Engineer: The target is the putative Se/S carrier protein-like domain-containing protein from Bacillota.

Target sequence: MDYYLFAARSVTHAQRMERLLSDAGISAKIRRAGATITERGCGYTLEIPRRHAARAMQACRAGGVLPVKVLFVSDDGMQEVEL

Starting minibinder sequence: MSDKYSSEEKLEMLRGYVEKVRSGKGSPVESMQAIFRADQLFGDLKDDKDAEIRREAAIVHEKLFDQ

The predicted pose of the binder on its target:
């Protein structure tokens, strides 16, 4: 019930990350960000299972398309990962 | 990565971050931070002039994906 969100500033940014993740074998759907995340300039998110965290980050970095923010979601709420 | 660290220092830092992830002792937030840092360090070390550094960095970094 817990996962990471890779946040993007635009749908194009999110689509580029989605493609990189797909090429790495990770299926992640683009979702429209909630109001709190949107206020920080991040309109879209991709849900990343915890088990794929390392592979997802590697895929994005190798493709030169990094998330603008990473958040952790659990039953206790949402926490920003300070990078 | 910063130029203020030697290749050997970066490699030791990489080992530390990889161990933090693999140990599972940190929070999920700390784990993702360690993954991010390890990835940055590997990005520098994979193209290091010293072949032994490149080889060791690759071995250590691959441990993140050993599931």
């Amino acid at each position: 019930m817990d996962y990471y969100l890779f946040a993007a500033r635009s749908v194009t940014h999110a689509q580029r990350m989605e493609r990189l993740l797909s090429d790495a074998g990770i299926s992640a759907k683009i979702r429209r960000a909630g109001a709190t995340i949107t206020e920080r300039g991040c309109g879209y998110t991709l849900e990343i299972p915890r088990r794929h965290a390392a592979r997802a980050m590697q895929a994005c970095r190798a493709g030169g398309v990094l998330p603008v923010k990473v958040l952790f979601v659990s039953d206790d709420g949402m926490q920003e990962v300070e990078l | 990565m910063s130029d203020k660290y030697s290749s050997e220092e970066k490699l030791e830092m990489l080992r530390g971050y990889v161990e933090k992830v693999r140990s599972g002792k940190g929070s999920p937030v700390e784990s993702m931070q360690a993954i991010f840092r390890a990835d940055q360090l590997f990005g520098d070390l994979k193209d290091d002039k010293d072949a032994e550094i490149r080889r060791e960095a690759a071995i250590v970094h691959e441990k993140l994906f050993d599931q």

Analyst: All structures and outcomes here are computed predictions, with no experimental confirmation.

Engineer: Do the binder replacements Q33G and F65W reduce its hold on the target?

Analyst: Yes, the predicted hold is greatly reduced. Binder Q33, on helix 2, hydrogen-bonds to the backbone of target E82, while binder F65, on helix 3, lies against target A54, R55 and Q58. Glycine has no side chain to make that bond, and tryptophan may be too bulky, but the variant cannot be placed reliably. The starting design remains the running best.

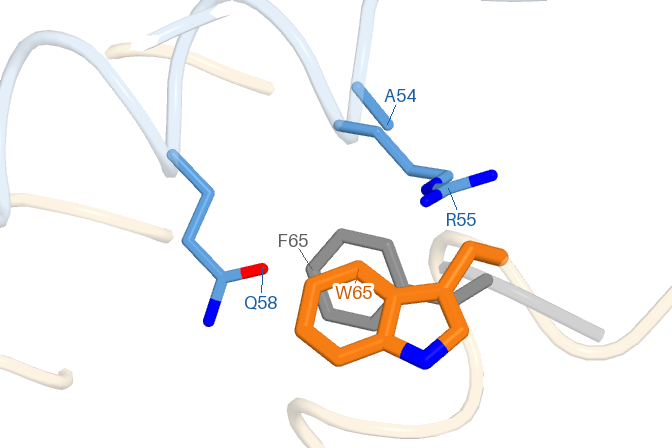
Binder F65W beside target A54, R55 and Q58, with the old side chain gray, the new one orange and target residues blue. The close-ups each come from a single predicted structure, whose polar contacts are dashed; only those that persist from model to model count as bonds in the text.

Engineer: Give a verdict on M32Y with Q33R: tighter, looser or the same?

Analyst: Much looser, as predicted, with no dependable bound arrangement. Binder M32 nestles among target Y4, F6, A53, V70 and V81. A flexible methionine plausibly fits this hydrophobic patch better than a rigid tyrosine, though losing the binder's Q33 could matter too.

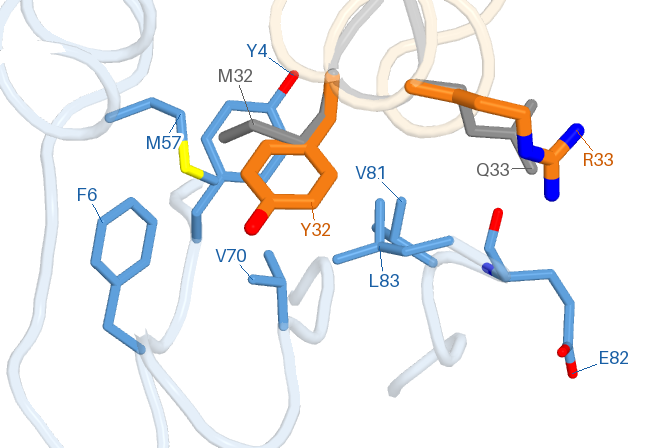
Binder M32Y and Q33R, overlaid on the earlier pose, near target Y4, F6, V70 and E82.

Engineer: Does the variant with Q33M and F36M lose or gain affinity relative to the running best?

Analyst: It loses a great deal of predicted affinity, and its placement is uncertain. Binder F36 rests against target M57, R61 and L83. Methionine supplies neither that flat ring nor glutamine's hydrogen-bonding amide, so either replacement could be responsible.

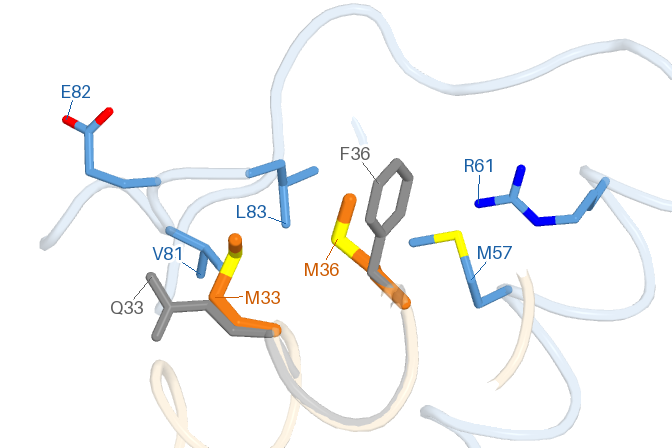
Binder F36M and Q33M, overlaid on the earlier pose, near target M57, R61, E82 and L83.

Engineer: What happens to binding when the binder carries Q33A and I35Y?

Analyst: Binding is expected to deteriorate sharply. Binder I35 meets the target helix at A53, A54 and M57, where the small alanines allow a close approach. Tyrosine may crowd that spot, while alanine at binder position 33 gives up the side-chain hydrogen bond. No reliable complex emerges to show either effect.

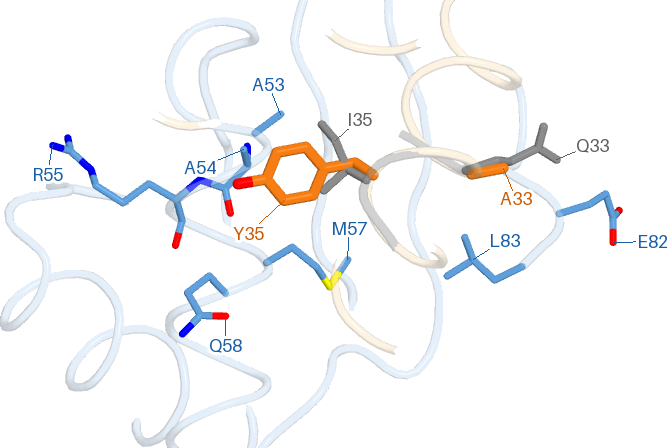
Binder I35Y and Q33A, overlaid on the earlier pose, near target A53, A54, M57 and E82.

Engineer: Do D39P and F65I reduce the hold?

Analyst: Yes, the modelled hold is reduced. Binder D39 touches target Q58 and forms a salt bridge with target R61; proline keeps only a contact with that arginine. Binder I65 loses the steady contacts the phenylalanine made. New hydrogen bonds, from the binder's F36 backbone to target R61 and from binder R37 to the target's E82 backbone, apparently do not compensate.

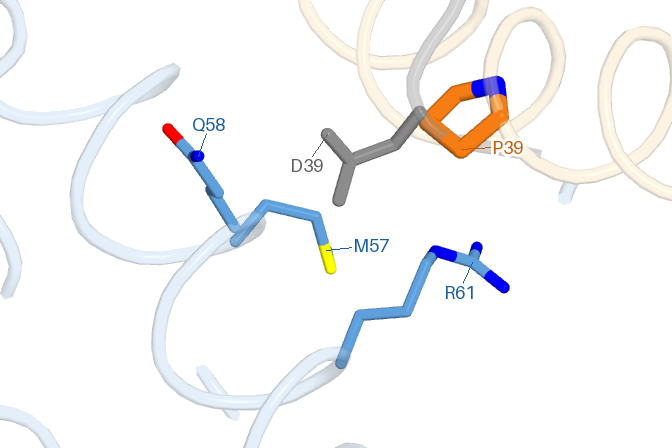
Binder D39P beside target M57, Q58 and R61.

Engineer: Tighter, looser or the same with I35Y and Q40W?

Analyst: Far looser in the prediction, with no trustworthy placement. Binder Q40 lies against target R61, and tryptophan puts a large ring system there. Both steps containing I35Y fare badly, which fits crowding near target A53 and A54, but neither isolates it.

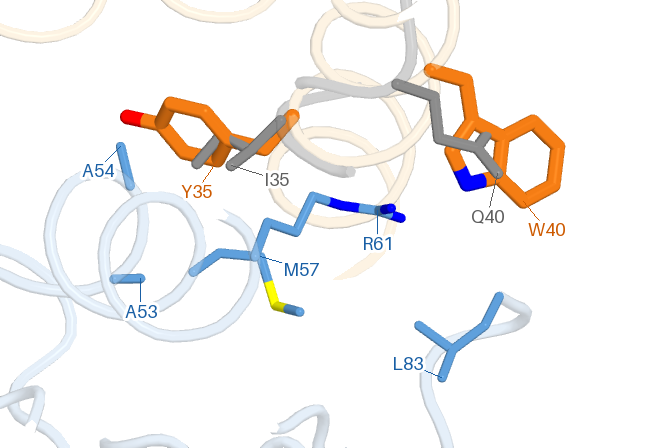
Binder I35Y and Q40W beside target A53, A54, M57 and R61.

Engineer: Does pairing P28Y with Q33Y lose or gain affinity?

Analyst: It loses predicted affinity heavily. Binder P28 sits against target R50 and F72, and its backbone hydrogen-bonds to target Y4. Proline's compact, rigid ring may help position that bond. Tyrosine adds bulk both there and beside target E82, although the new contacts cannot be established.

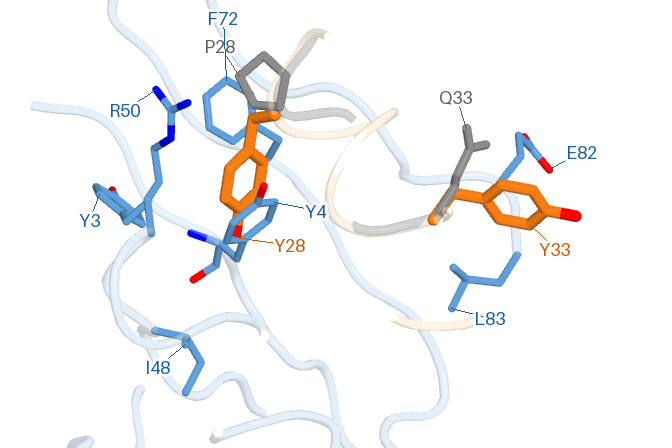
Binder P28Y and Q33Y, overlaid on the earlier pose, near target Y4, R50, F72 and E82.

Engineer: What happens to binding with Q33E and I35L?

Analyst: Computed binding deteriorates greatly, leaving the arrangement unresolved. Charged glutamate cannot donate a hydrogen bond as glutamine can, and it may be repelled by target E82. Leucine moves a branch point next to target A53, A54 and M57. Similar size evidently does not guarantee a similar fit.

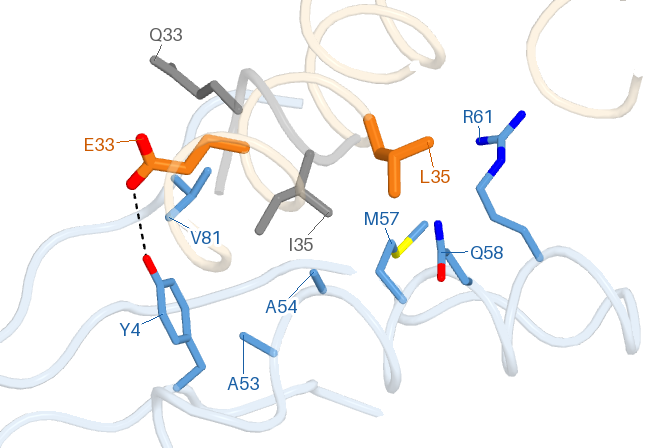
Binder I35L and Q33E with target A53, A54, M57 and V81.

Engineer: Do P28V and H61L weaken the binder's hold?

Analyst: Yes, the predicted hold is far weaker, and no clear binding position remains. Valine lacks the backbone constraint of proline beside target Y4 and F72. Binder H61 only grazes target Q58, but leucine removes a polar group there. Their shares in the loss cannot be separated.

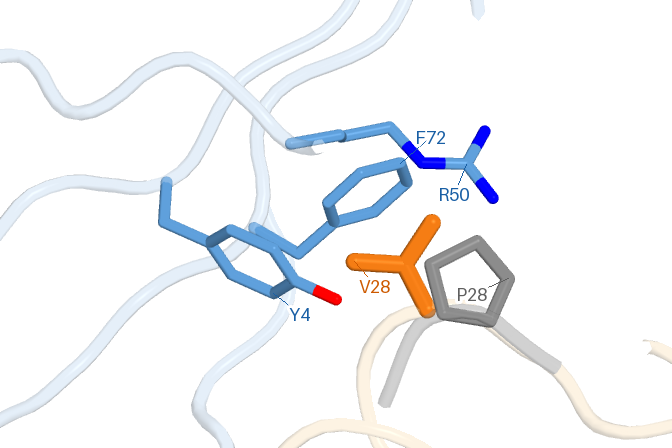
Binder P28V, overlaid on the earlier pose, near target Y4, R50 and F72.

Engineer: What is the verdict on Q40K with L64Y?

Analyst: Much looser, as modelled. Lysine brings a positive charge near target R61, which may repel it. Binder L64 just brushes target A54, and a tyrosine might not fit there. Both are inferences from the earlier structure, since the variant has no reliable placement.

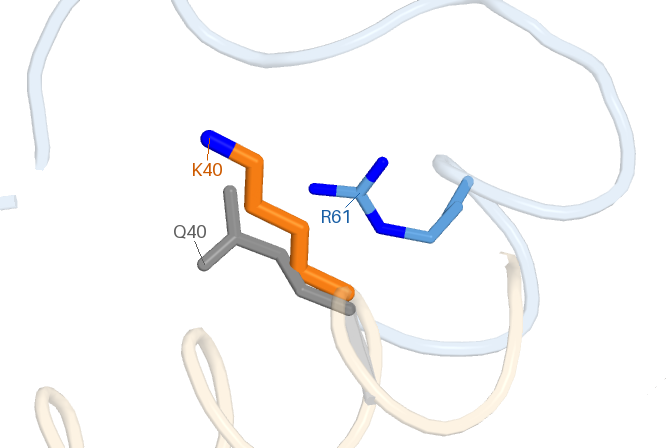
Binder Q40K beside target R61.

Engineer: Is affinity lost or gained with P28Q and V29I?

Analyst: Predicted affinity falls steeply, and the bound geometry is uncertain. Binder V29 lies against target Q79 and V81, where even isoleucine's extra carbon may be awkward. Removing the binder's neighboring proline could equally explain the loss.

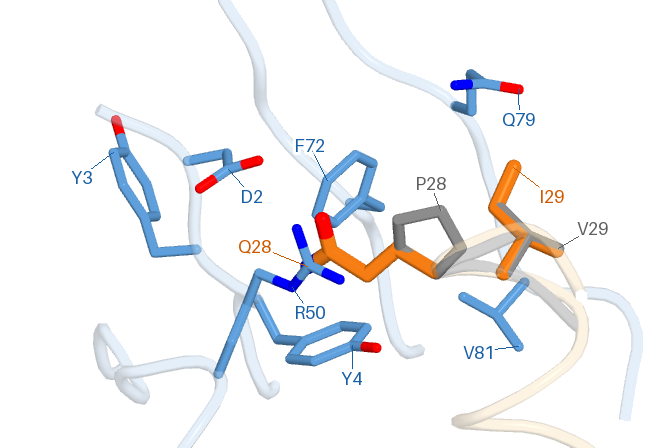
Binder P28Q and V29I, overlaid on the earlier pose, near target Y4, F72, Q79 and V81.

Engineer: What happens when the binder carries Q40E and H61N?

Analyst: Binding is predicted to improve, and this becomes the running best, with both replacements carried forward. Binder E40 touches target R61 more lightly than glutamine did, and binder N61 grazes target Q58 as histidine did. These contacts do not explain the gain. Longer-range attraction between glutamate and arginine is one possibility.

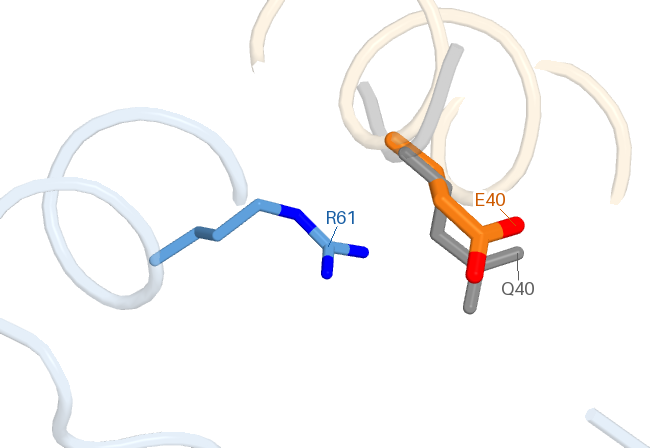
Binder Q40E beside target R61.

Engineer: On that background, do M32Q and Q33I reduce the hold?

Analyst: Yes, the computed hold drops drastically, with no dependable complex. Glutamine puts a polar amide into the hydrophobic patch around target F6 and V70, while isoleucine's side chain cannot hydrogen-bond to the target's E82 backbone. Each site plausibly gets chemistry better suited to the other.

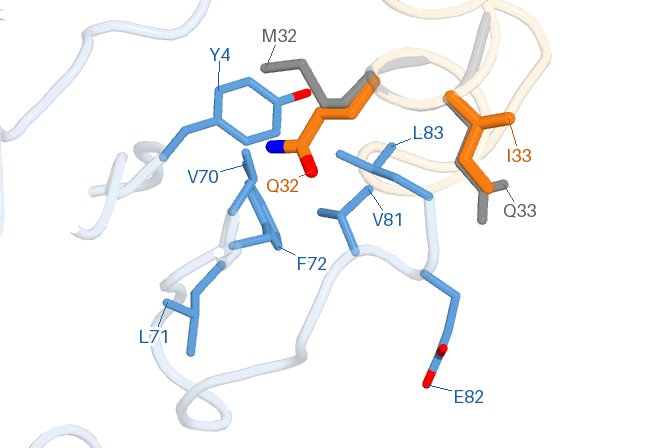
Binder M32Q and Q33I, overlaid on the earlier pose, near target Y4, V70, V81 and E82.

Engineer: Tighter, looser or the same with V29H and Q33D?

Analyst: Far looser, by prediction, and the new contacts are unclear. Histidine is larger and more polar than the valine facing target Q79 and V81. Aspartate is shorter than glutamine and negatively charged, so it probably cannot preserve the bond to target E82.

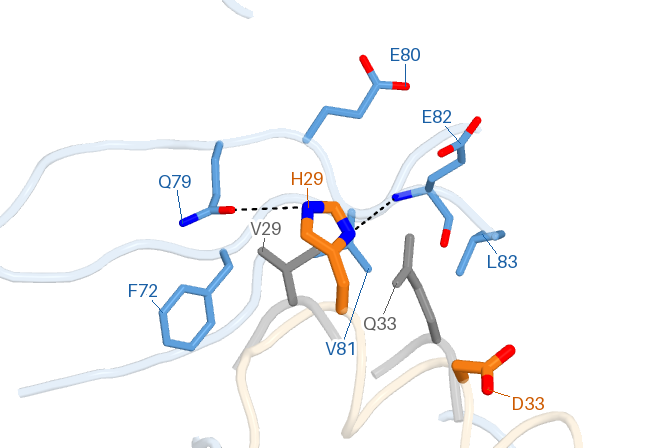
Binder V29H and Q33D beside target Q79, V81 and E82.

Engineer: Does F36M with F65Y lose or gain affinity against the running best?

Analyst: It loses a lot of expected affinity and cannot be positioned with confidence. Methionine again removes the ring facing target M57, R61 and L83, and tyrosine adds a hydroxyl near target A54, R55 and Q58 that could be costly to bury. Either may contribute.

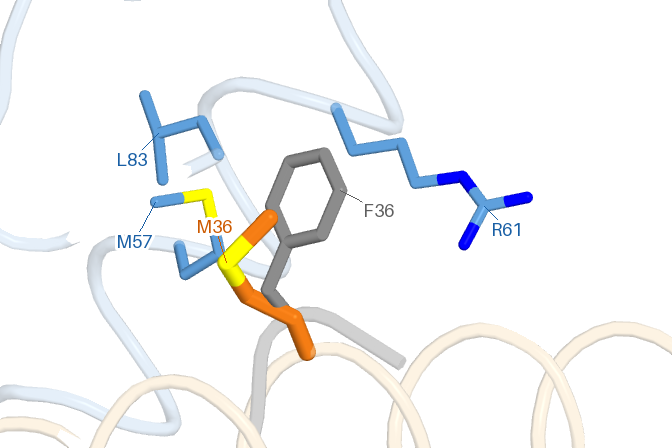
Binder F36M beside target M57, R61 and L83.

Engineer: What happens to binding with S31W and F36Y?

Analyst: Predicted binding deteriorates greatly. Binder S31 only skims target Y4, whereas W31 presses against target Y4 and A53. Binder Y36 keeps the phenylalanine's neighbors and hydrogen-bonds to target R61. However, binder M32 loses contact with target V70, and binder I35 with target A53. The added bulk seems to disturb the existing packing.

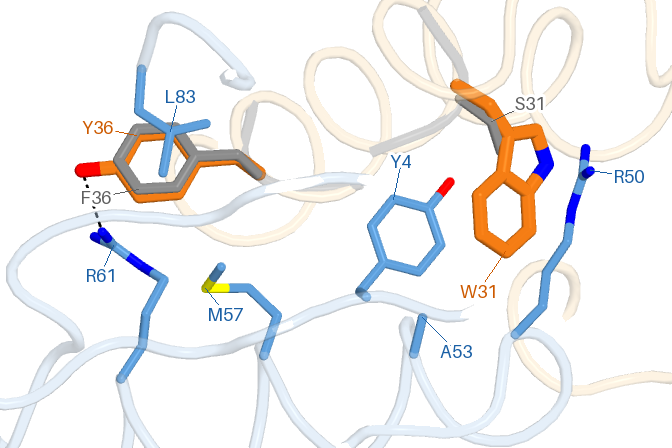
Binder F36Y and S31W beside target Y4, A53, M57, R61 and L83.

Engineer: Do E40P and L64V reduce the hold?

Analyst: Yes, the modelled hold is much weaker, with no reliable arrangement. Proline removes the negative charge near target R61 and may distort binder helix 2. Valine shortens a side chain that scarcely reaches target A54, and it is generally less suited to helices than leucine.

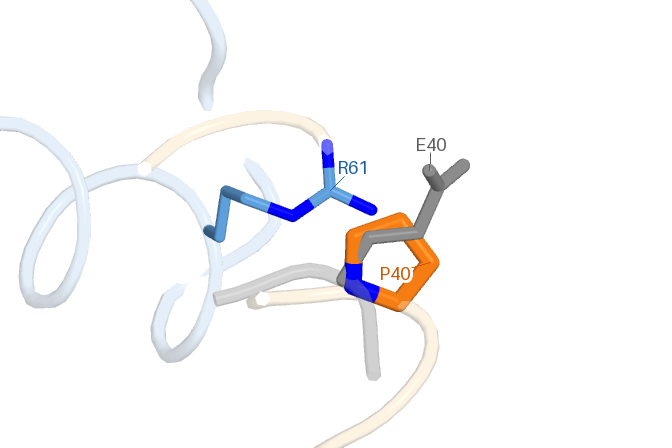
Binder E40P beside target R61.

Engineer: Give a verdict on D39T with F42W.

Analyst: Tighter, as predicted, so both replacements join the running best. Binder T39 gives up aspartate's salt bridge but still contacts target M57 and R61, and it adds packing and a hydrogen bond with target Q58. Binder W42 brushes that same glutamine, where F42 had no lasting target contact, and binder N61 now hydrogen-bonds to it too. Engaging target Q58 may explain the gain, though neither replacement is isolated.

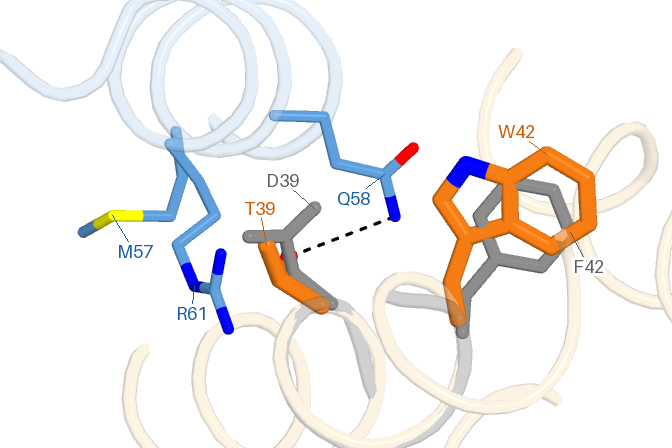
Binder D39T and F42W beside target M57, Q58 and R61.

Engineer: Does the variant with P28S and S31E lose or gain affinity?

Analyst: It loses a great deal of predicted affinity, so the running best stands. Binder S28 keeps the backbone bond to target Y4 and the contact with target F72, but loses target R50. Binder E31 gains a salt bridge with that arginine and a hydrogen bond to target Y4, while binder M32 loses target A53. The new polar bonds apparently do not make up for losing the proline and some packing.

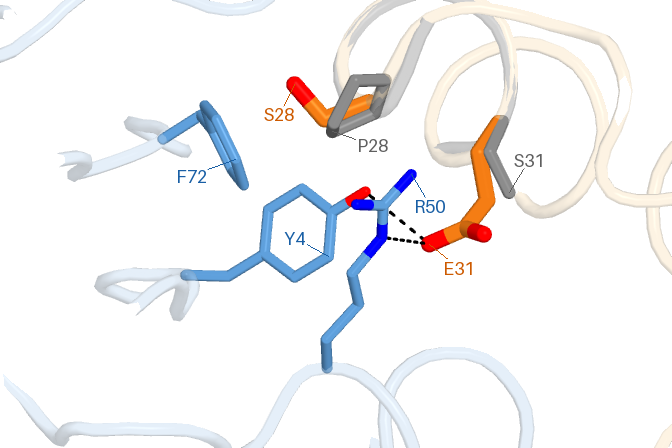
Binder P28S and S31E beside target Y4, R50 and F72.

Engineer: Which design is best overall?

Analyst: The one carrying D39T, Q40E, F42W and H61N. Its predicted binding is far better than that of the start, and its interface is modelled with confidence.

Final sequence: MSDKYSSEEKLEMLRGYVEKVRSGKGSPVESMQAIFRATELWGDLKDDKDAEIRREAAIVNEKLFDQ

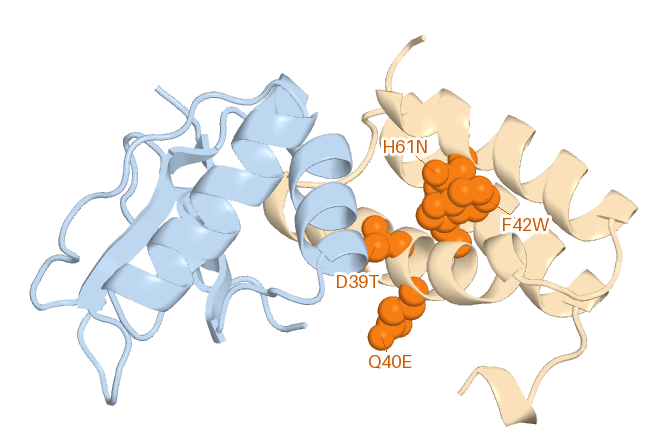
The whole final complex, with the target pale blue, the binder pale orange and side chains that differ from the start as orange spheres.

Engineer: What does this target want from a binder?

Analyst: The predictions favor a closely fitted hydrophobic face on binder helix 2. That means proline at 28 against target R50 and F72, a small valine at 29 against target Q79 and V81, and flexible methionine at 32 in the patch around target Y4, F6 and V70. It continues with branched isoleucine at 35 against target A53 and A54, and a phenylalanine ring at 36 against target M57 and L83. From helix 3, binder L64 and F65 add nonpolar cover around target A54.

Among polar contacts, they favor binder Q33 bonding to the target's E82 backbone, and small neutral partners for target Q58 in binder T39 and N61. Binder E40 and W42 accompany the gains with little direct contact, and the salt bridge from binder position 39 appears dispensable.

They argue against enlarging the packed side chains or making them polar, replacing binder P28 or Q33, putting proline at binder 39 or 40, and adding contacts at binder 31 at the expense of existing packing. Every step changes two residues, so each preference for a single position remains an inference.